The target is adenine phosphoribosyltransferase from Longispora.

Target sequence: MTEAIRRVLKERAVFVGDGFLHLRALWRDPEILSALGPALAALHEGRPTVVAGNQSSGYLLGPLVAAHLGLGFLALRKAPAEVVSALNTARISEYEVLALDPEALTPTDRVLLVDDLVETGTQARAARTLVEGAGATWLGVAAVTAYEEYPELGVRALIRWEELR

Starting minibinder sequence: QDFDTTGTERYTPEALAKLSVAELEQLSADLEAALFDLEYTPFDDPKERVRIKQALKENDGAVGAALRQRAKELKAAGLA

In silico complex, binder last:
């Protein structure tokens, strides 16, 4: 499964070039889209209790993984840093935070983050901060591609970024 | 001050405070266009693209913060 989707990504993404716009065009193919959930889920042998995804690409791919595993999906929302609310937040940048409802996780939860591309790891680090701040366990990231390994975040990708460029 | 929408120099809140709402709105649009164009711009080093993308996003965030502050001031003054 993982090797088959890797081959399709390489064959189809060769003309996609740089950036998320190129990956997003691939999701229109129903055979690719239907294979993503199982393929991403297979990257991690842990047993998550919930699948999380960052706005916006994680909202597209995370539910596919959650549905495949029979789990719920936790949406992590981006918000301006100056917005004050009852939400738990972790900073992405000077002007942006990642936000989570305070009661969305329990200490027994084990969270797998799903995304399409891990560029710098900054958004994944913010997600990990939110997860661990809630007392839950961080399992790692399942991504379509990533620029590097990011071992402290537990990133595993279907294909290396360089194989798509 | 010139606000470069293609480079990495950080905007300051002080410089943005000198702009009108219309100027801030135009700057935001130019940054969004630059971010869109960046996705189609080839780079020899993909880390340089990521660095420029992050800088443009930070500047766009700063402009957004300035616009939200102005809207808050207008509402408090009863003009919105």
């Amino acid at each position: 499964m993982t090797e088959a989707i890797r081959r399709v990504l390489k064959e189809r993404a060769v003309f996609v070039g740089d950036g998320f716009l190129h990956l997003r065009a691939l999701w229109r193919d129903p055979e690719i889209l239907s294979a993503l959930g199982p393929a991403l889920a297979a990257l991690h042998e842990g047993r998550p209790t919930v699948v999380a995804g960052n706005q916006s690409s994680g909202y597209l791919l995370g539910p596919l993984v959650a549905a495949h595993l029979g789990l719920g999906f936790l949406a992590l929302r981006k918000a301006p840093a100056e917005v004050v609310s009852a939400l738990n937040t972790a900073r992405i940048s000077e002007y942006e935070v990642l936000a989570l409802d305070p009661e969305a996780l329990t200490p027994t939860d084990r969270v797998l983050l799903v995304d399409d591309l891990v560029e710098t790891g900054t958004q994944a680090r913010a997600a990990r901060t939110l997860v661990e701040g809630a007392g839950a366990t961080w399992l790692g990231v399942a991504a379509v591609t990533a620029y590097e390994e990011y071992p402290e975040l537990g990133v595993r990708a279907l294909i290396r970024w360089e194989e798509l460029r | 001050q010139d606000f470069d929408t293609t480079g990495t120099e950080r905007y300051t809140p002080e410089a943005l405070a000198k702009l009108s709402v219309a100027e801030l709105e135009q700057l935001s649009a130019d940054l969004e266009a630059a971010l869109f164009d960046l996705e189609y711009t080839p780079f020899d080093d993909p880390k340089e693209r990521v660095r420029i993308k992050q800088a443009l996003k930070e500047n766009d965030g700063a402009v957004g913060a300035a616009l939200r502050q102005r809207a808050k001031e207008l509402k408090a003054a009863g003009l919105a």

All structures and binding outcomes here are computed predictions, and none has been measured.

## Design 1: position 46

With histidine in place of the binder's Pro46, the predicted effect on affinity is beneficial. Proline, in helix 3, only grazes the target's Tyr147 and Trp161. Histidine rests against both rings and hydrogen-bonds to target Asp18, probably because its own ring is both flat and polar. This design becomes the running best.

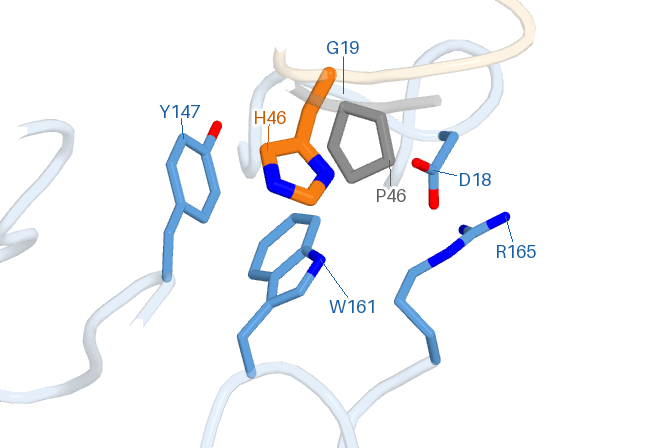
Histidine (orange) in place of Pro46 (gray), with target residues including Asp18, Tyr147 and Trp161 in blue. In every panel, a dashed line is a polar contact in that particular model; the discussion ignores those that don't recur across predictions.

## Design 2: positions 46, 49, 74 and 78

With isoleucine in place of His46, tyrosine in place of both Arg49 and Leu74, and arginine in place of Gly78, the binder's predicted affinity falls. Isoleucine can hydrogen-bond to target Asp18 only through its backbone. Tyr49 trades a hydrogen bond to target Val16 for contact with Gly19 and Phe20. Either change may be responsible, while the other two lie off the interface.

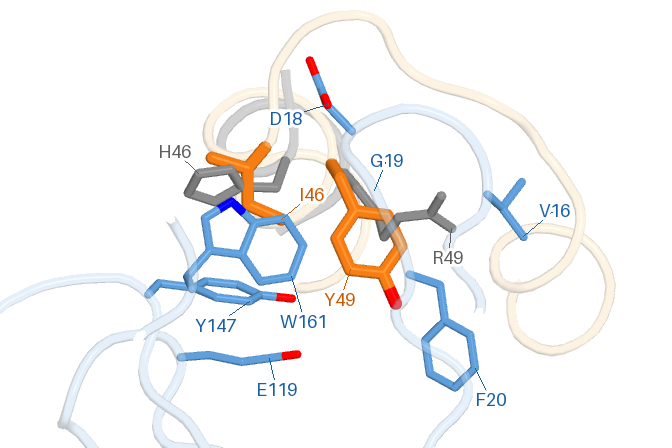
Isoleucine in place of His46 and tyrosine in place of Arg49, with target Val16, Asp18, Gly19 and Phe20.

## Design 3: position 40

Here's the takeaway for methionine in place of the binder's Tyr40: predicted binding deteriorates. Neither residue makes much contact from this spot in helix 2, but binder Glu39 loses its salt bridge to target Arg24, and binder His46 loses a hydrogen bond to target Asp18. The tyrosine may help position its neighbors.

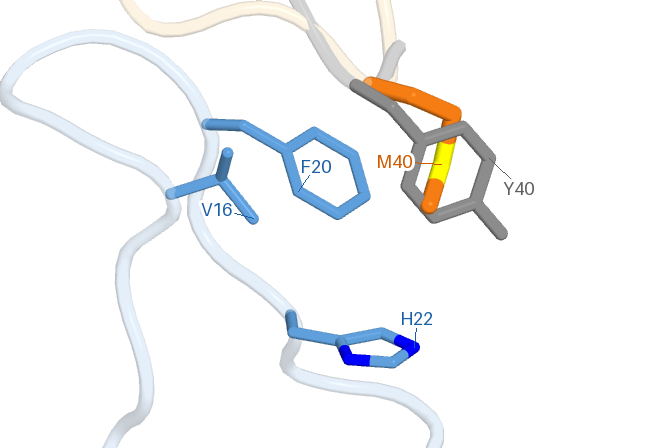
Methionine in place of Tyr40, with target Val16, Phe20 and His22.

## Design 4: positions 43, 45, 49 and 68

The binder takes methionine in place of Phe43, proline in place of Asp45, histidine in place of Arg49 and phenylalanine in place of Arg68. By the model's reckoning, it binds far more weakly than the running best. Phenylalanine cannot reproduce Arg68's salt bridge to target Glu82, but no reliable complex emerges and the cause stays unresolved.

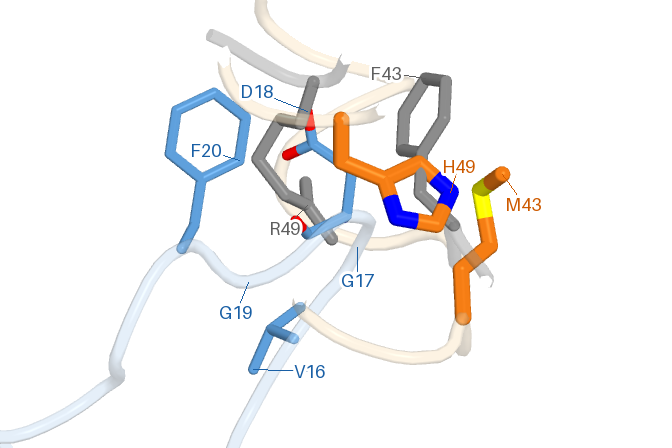
Histidine in place of Arg49 and methionine in place of Phe43, with target Val16 through Phe20.

## Design 5: position 50

What histidine in place of the binder's Val50 does to predicted binding is weaken it greatly. Valine, in helix 3, sits against target Tyr147, whereas histidine meets the target's Glu119 and Thr120 instead. A compact nonpolar side chain seems to fit better beside that ring.

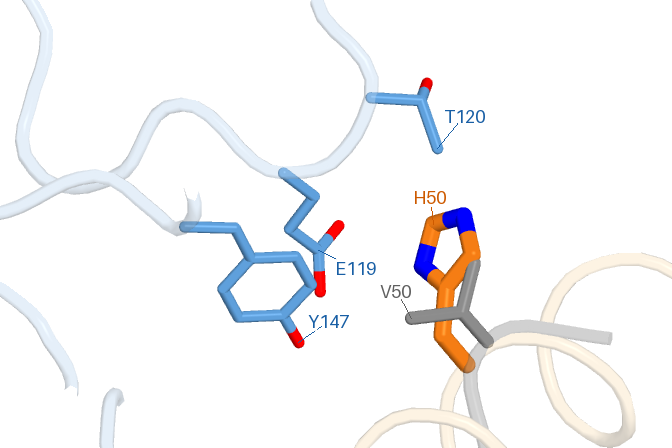
Histidine in place of Val50, with target Glu119, Thr120 and Tyr147.

## Design 6: positions 39, 44, 58 and 62

This binder has aspartate in place of Glu39, lysine in place of Asp44, alanine in place of Glu58 and leucine in place of Ala62. Against the running best, it loses heavily on predicted affinity. Aspartate may be too short to keep the salt bridge to target Arg24, and leucine may crowd target Tyr95. Without a dependable bound structure, both remain guesses.

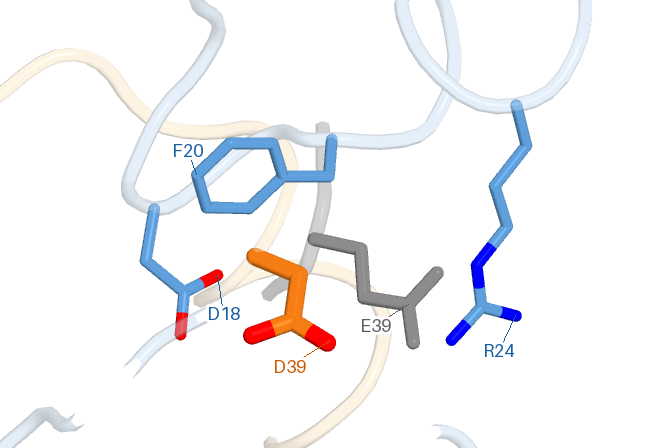
Aspartate in place of Glu39, with target Asp18, Phe20 and Arg24.

## Design 7: position 65

For tyrosine in place of the binder's Ala65, the expected effect on affinity is beneficial. Alanine, in helix 3, contacts only target Tyr95. Tyrosine keeps that contact and reaches target Glu82 too, plausibly burying more surface. Elsewhere, binder Glu39 gains contact with target Phe20, and binder Arg49 loses its hydrogen bond to target Val16. Tyr65 joins His46 in the running best.

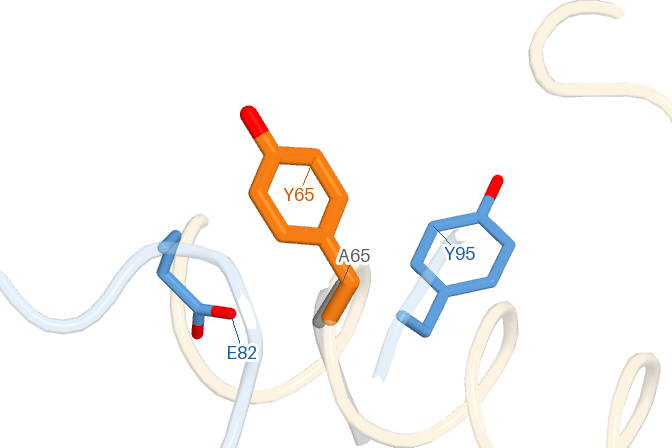
Tyrosine in place of Ala65, with target Glu82 and Tyr95.

## Design 8: positions 10, 46, 49 and 58

With glutamate in place of Arg10, methionine in place of His46, asparagine in place of Arg49 and aspartate in place of Glu58, the binder's computed affinity falls sharply. The arginines' salt bridges to target Glu94 and Glu119 vanish, as does Glu58's hydrogen bond to target Ser93. Methionine still lies against target Tyr147. Removing positive charge near acidic residues is a plausible cause, though no substitution is tested alone.

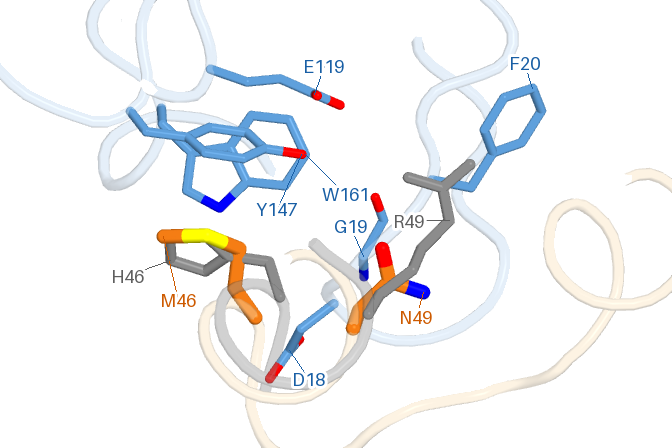
Methionine in place of His46 and asparagine in place of Arg49, with target Gly19, Glu119, Tyr147 and Trp161.

## Design 9: positions 41, 49, 54 and 58

The binder receives tyrosine in place of Thr41, methionine in place of Arg49, glutamate in place of Gln54 and asparagine in place of Glu58. Here's the takeaway: predicted binding improves.

Asn58 exchanges a hydrogen bond to target Ser93 for contact with Tyr95, and its neutrality may relieve repulsion from target Glu94. Met49 stays against target Gly19 but forfeits the salt bridge to Glu119. Tyr41 and Glu54 only brush the target. Binder Glu39 loses its salt bridge to target Arg24, while hydrogen bonds involving the backbone form from Glu39 to target His22 and from binder His46 to target Asp18. The credit cannot be divided, and all four substitutions carry forward.

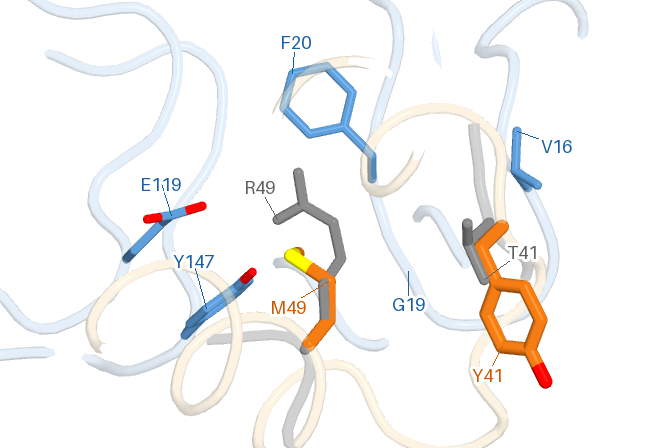
Methionine in place of Arg49 and tyrosine in place of Thr41, with target Val16, Gly19 and Glu119.

## Design 10: positions 43, 45, 46 and 54

Next come valine in place of the binder's Phe43, glutamate in place of Asp45, and phenylalanine in place of both His46 and Glu54. As modelled, this is a much weaker binder than the running best. Phe46 still meets target Tyr147 and Trp161, but the binder shifts and the hydrogen bonds from positions 43 and 46 to target Asp18 disappear. Ring contact alone seems insufficient to hold this region.

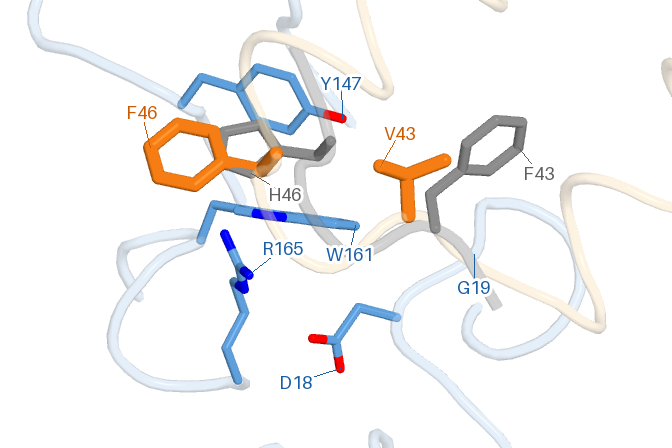
Phenylalanine in place of His46 and valine in place of Phe43, with target Asp18, Tyr147 and Trp161.

## Design 11: position 33

Valine in place of the binder's Ala33 is predicted to weaken binding. This helix 2 position makes no lasting target contact with either residue. Binder His46 loses one hydrogen bond to target Asp18, hinting at an indirect effect, but the contacts offer no direct explanation.

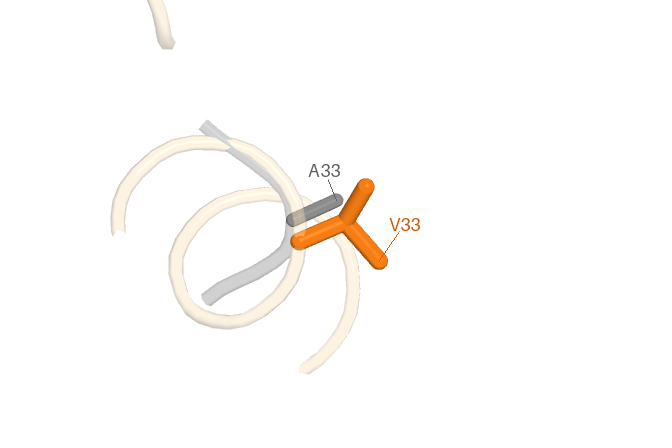
Valine in place of Ala33, with no target residue near enough to draw.

## Design 12: position 65

Against the running best, the binder with aspartate in place of Tyr65 loses badly on predicted affinity, and it cannot be placed reliably on the target. The substitution removes the ring lying against target Glu82 and Tyr95, and its negative charge would probably repel that glutamate.

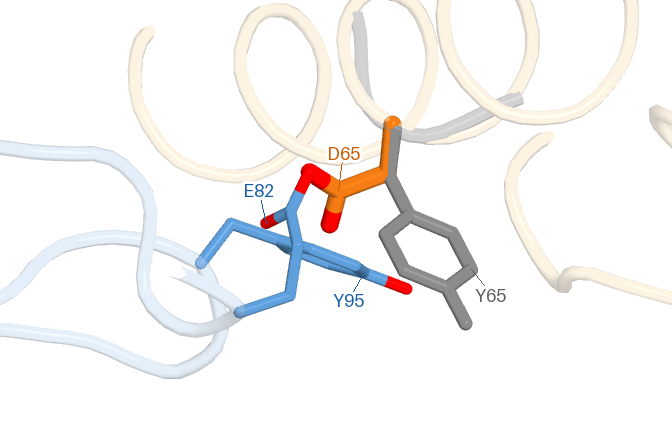
Aspartate in place of Tyr65, laid onto the earlier design's pose, with target Glu82 and Tyr95.

## Design 13: position 46

For isoleucine in place of the binder's His46, now on its own, the computed effect on affinity is detrimental. Isoleucine keeps contact with target Tyr147 and Trp161, but every hydrogen bond from this position to target Asp18 is lost. That suggests histidine supplies polar interactions as well as bulk.

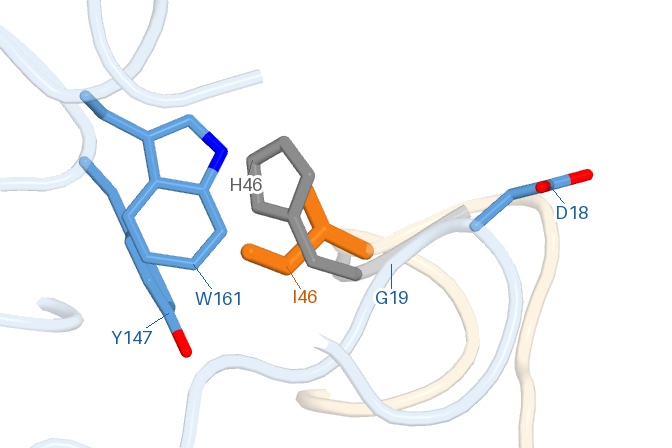
Isoleucine in place of His46, with target Asp18, Tyr147 and Trp161.

## Design 14: positions 10, 41, 46 and 58

With lysine in place of Arg10, threonine in place of Tyr41, proline in place of His46 and methionine in place of Asn58, the binder's predicted affinity drops steeply. Proline, lacking both a backbone NH and a polar side chain, loses the hydrogen bonds to target Asp18. Lysine, although positive, does not keep the salt bridge to target Glu94. Both losses may contribute.

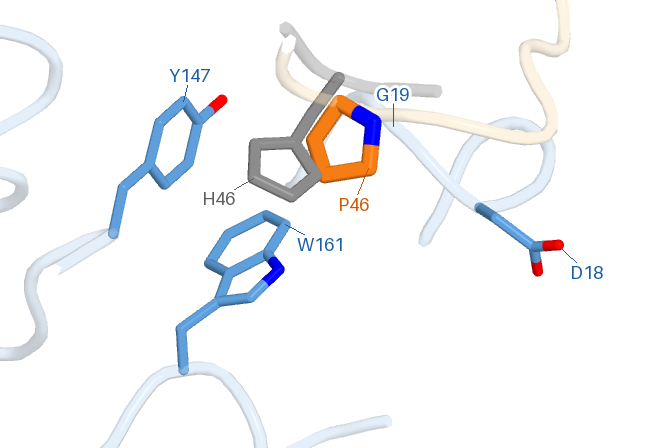
Proline in place of His46, with target Asp18, Gly19, Tyr147 and Trp161.

## Design 15: position 42

The takeaway for phenylalanine in place of the binder's Pro42 is that modelled binding deteriorates severely. This loop residue's contact moves from target Val16 to Gly17. Binder Tyr40 and Phe43 lose their respective contacts with target His22 and Gly19, and the salt bridge to target Glu94 breaks, although the one to Arg24 returns. Proline's rigidity may keep the loop in shape.

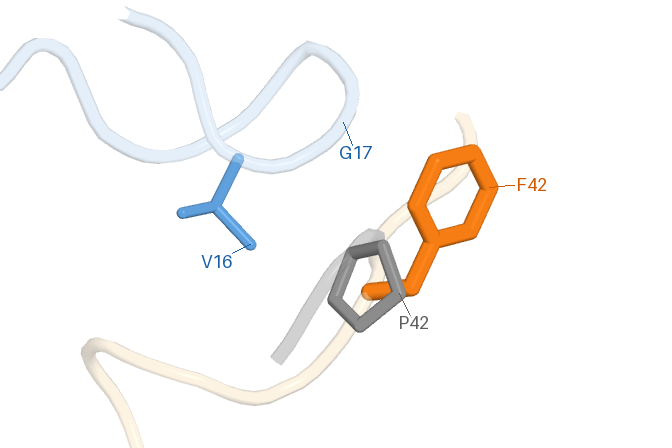
Phenylalanine in place of Pro42, with target Val16 and Gly17.

## Design 16: position 68

With asparagine in place of the binder's Arg68, the model reckons binding weaker than in the running best. Arginine extends from helix 3 to lie against target Pro80 and form a salt bridge with Glu82. Asparagine scarcely reaches that glutamate, so length and charge probably both matter.

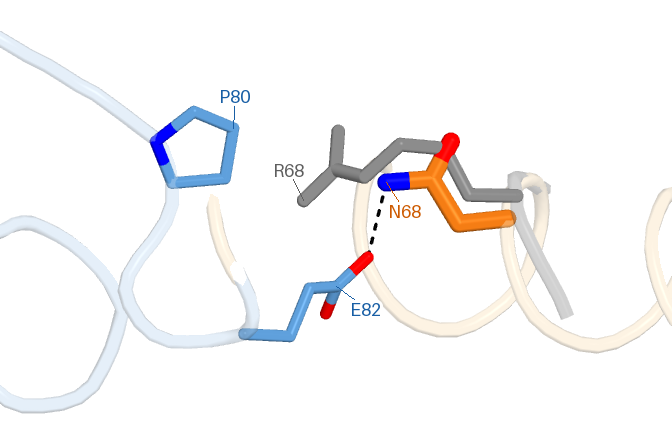
Asparagine in place of Arg68, with target Pro80 and Glu82.

## Design 17: position 62

What valine in place of the binder's Ala62 is expected to do to binding is weaken it. Both residues contact target Tyr95, yet binder Arg10 loses its salt bridge to target Glu94, and binder His46 loses some hydrogen bonding to target Asp18. The branched side chain may nudge helix 3 out of position.

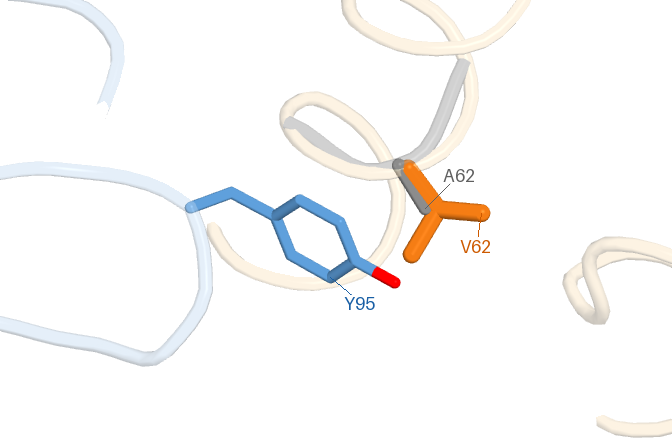
Valine in place of Ala62, with target Tyr95.

## Design 18: positions 40, 41, 43 and 62

This binder carries leucine in place of Tyr40, phenylalanine in place of Tyr41, asparagine in place of Phe43 and glycine in place of Ala62. Against the running best, it loses by a wide margin on predicted affinity. Residues that contacted target His22, Gly19 and Tyr95 all change, and glycine may loosen the helix, but there is no trustworthy structure to show which matters.

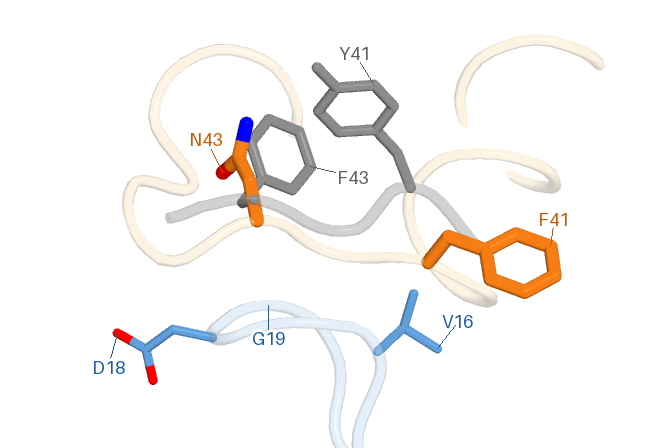
Asparagine in place of Phe43 and phenylalanine in place of Tyr41, laid onto the earlier design's pose, with target Val16, Asp18 and Gly19.

## What the predictions favor

Design 9 is the overall best and is predicted to bind far better than the start. It differs by Tyr41, His46, Met49, Glu54, Asn58 and Tyr65.

Final sequence: QDFDTTGTERYTPEALAKLSVAELEQLSADLEAALFDLEYYPFDDHKEMVRIKEALKNNDGAVGYALRQRAKELKAAGLA

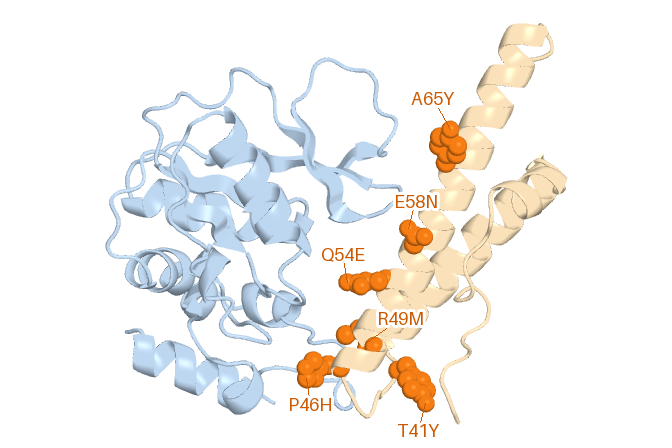
The final complex, with the target pale blue, the binder pale orange and the substituted side chains as orange spheres.

Along the target's stretch from Val16 to His22, the predictions favor a binder that keeps aromatic Tyr40, rigid Pro42 and the backbone hydrogen bond from Phe43 to target Asp18. At binder position 46 they favor histidine, which can both hydrogen-bond to that aspartate and rest against target Tyr147 and Trp161. At position 50 they favor compact, nonpolar valine.

Around target Tyr95, they favor a small alanine at binder position 62, a large aromatic tyrosine at 65 and, less certainly, a neutral asparagine at 58. The target's Glu94, Glu119 and Glu82 pair with the binder's long, positive Arg10, Lys53 and Arg68, respectively, though only Arg68 is tested alone.

The predictions argue against extra bulk at binder positions 42, 50 and 62, negative charge at 65, a short neutral residue at 68 and a purely nonpolar side chain at 46.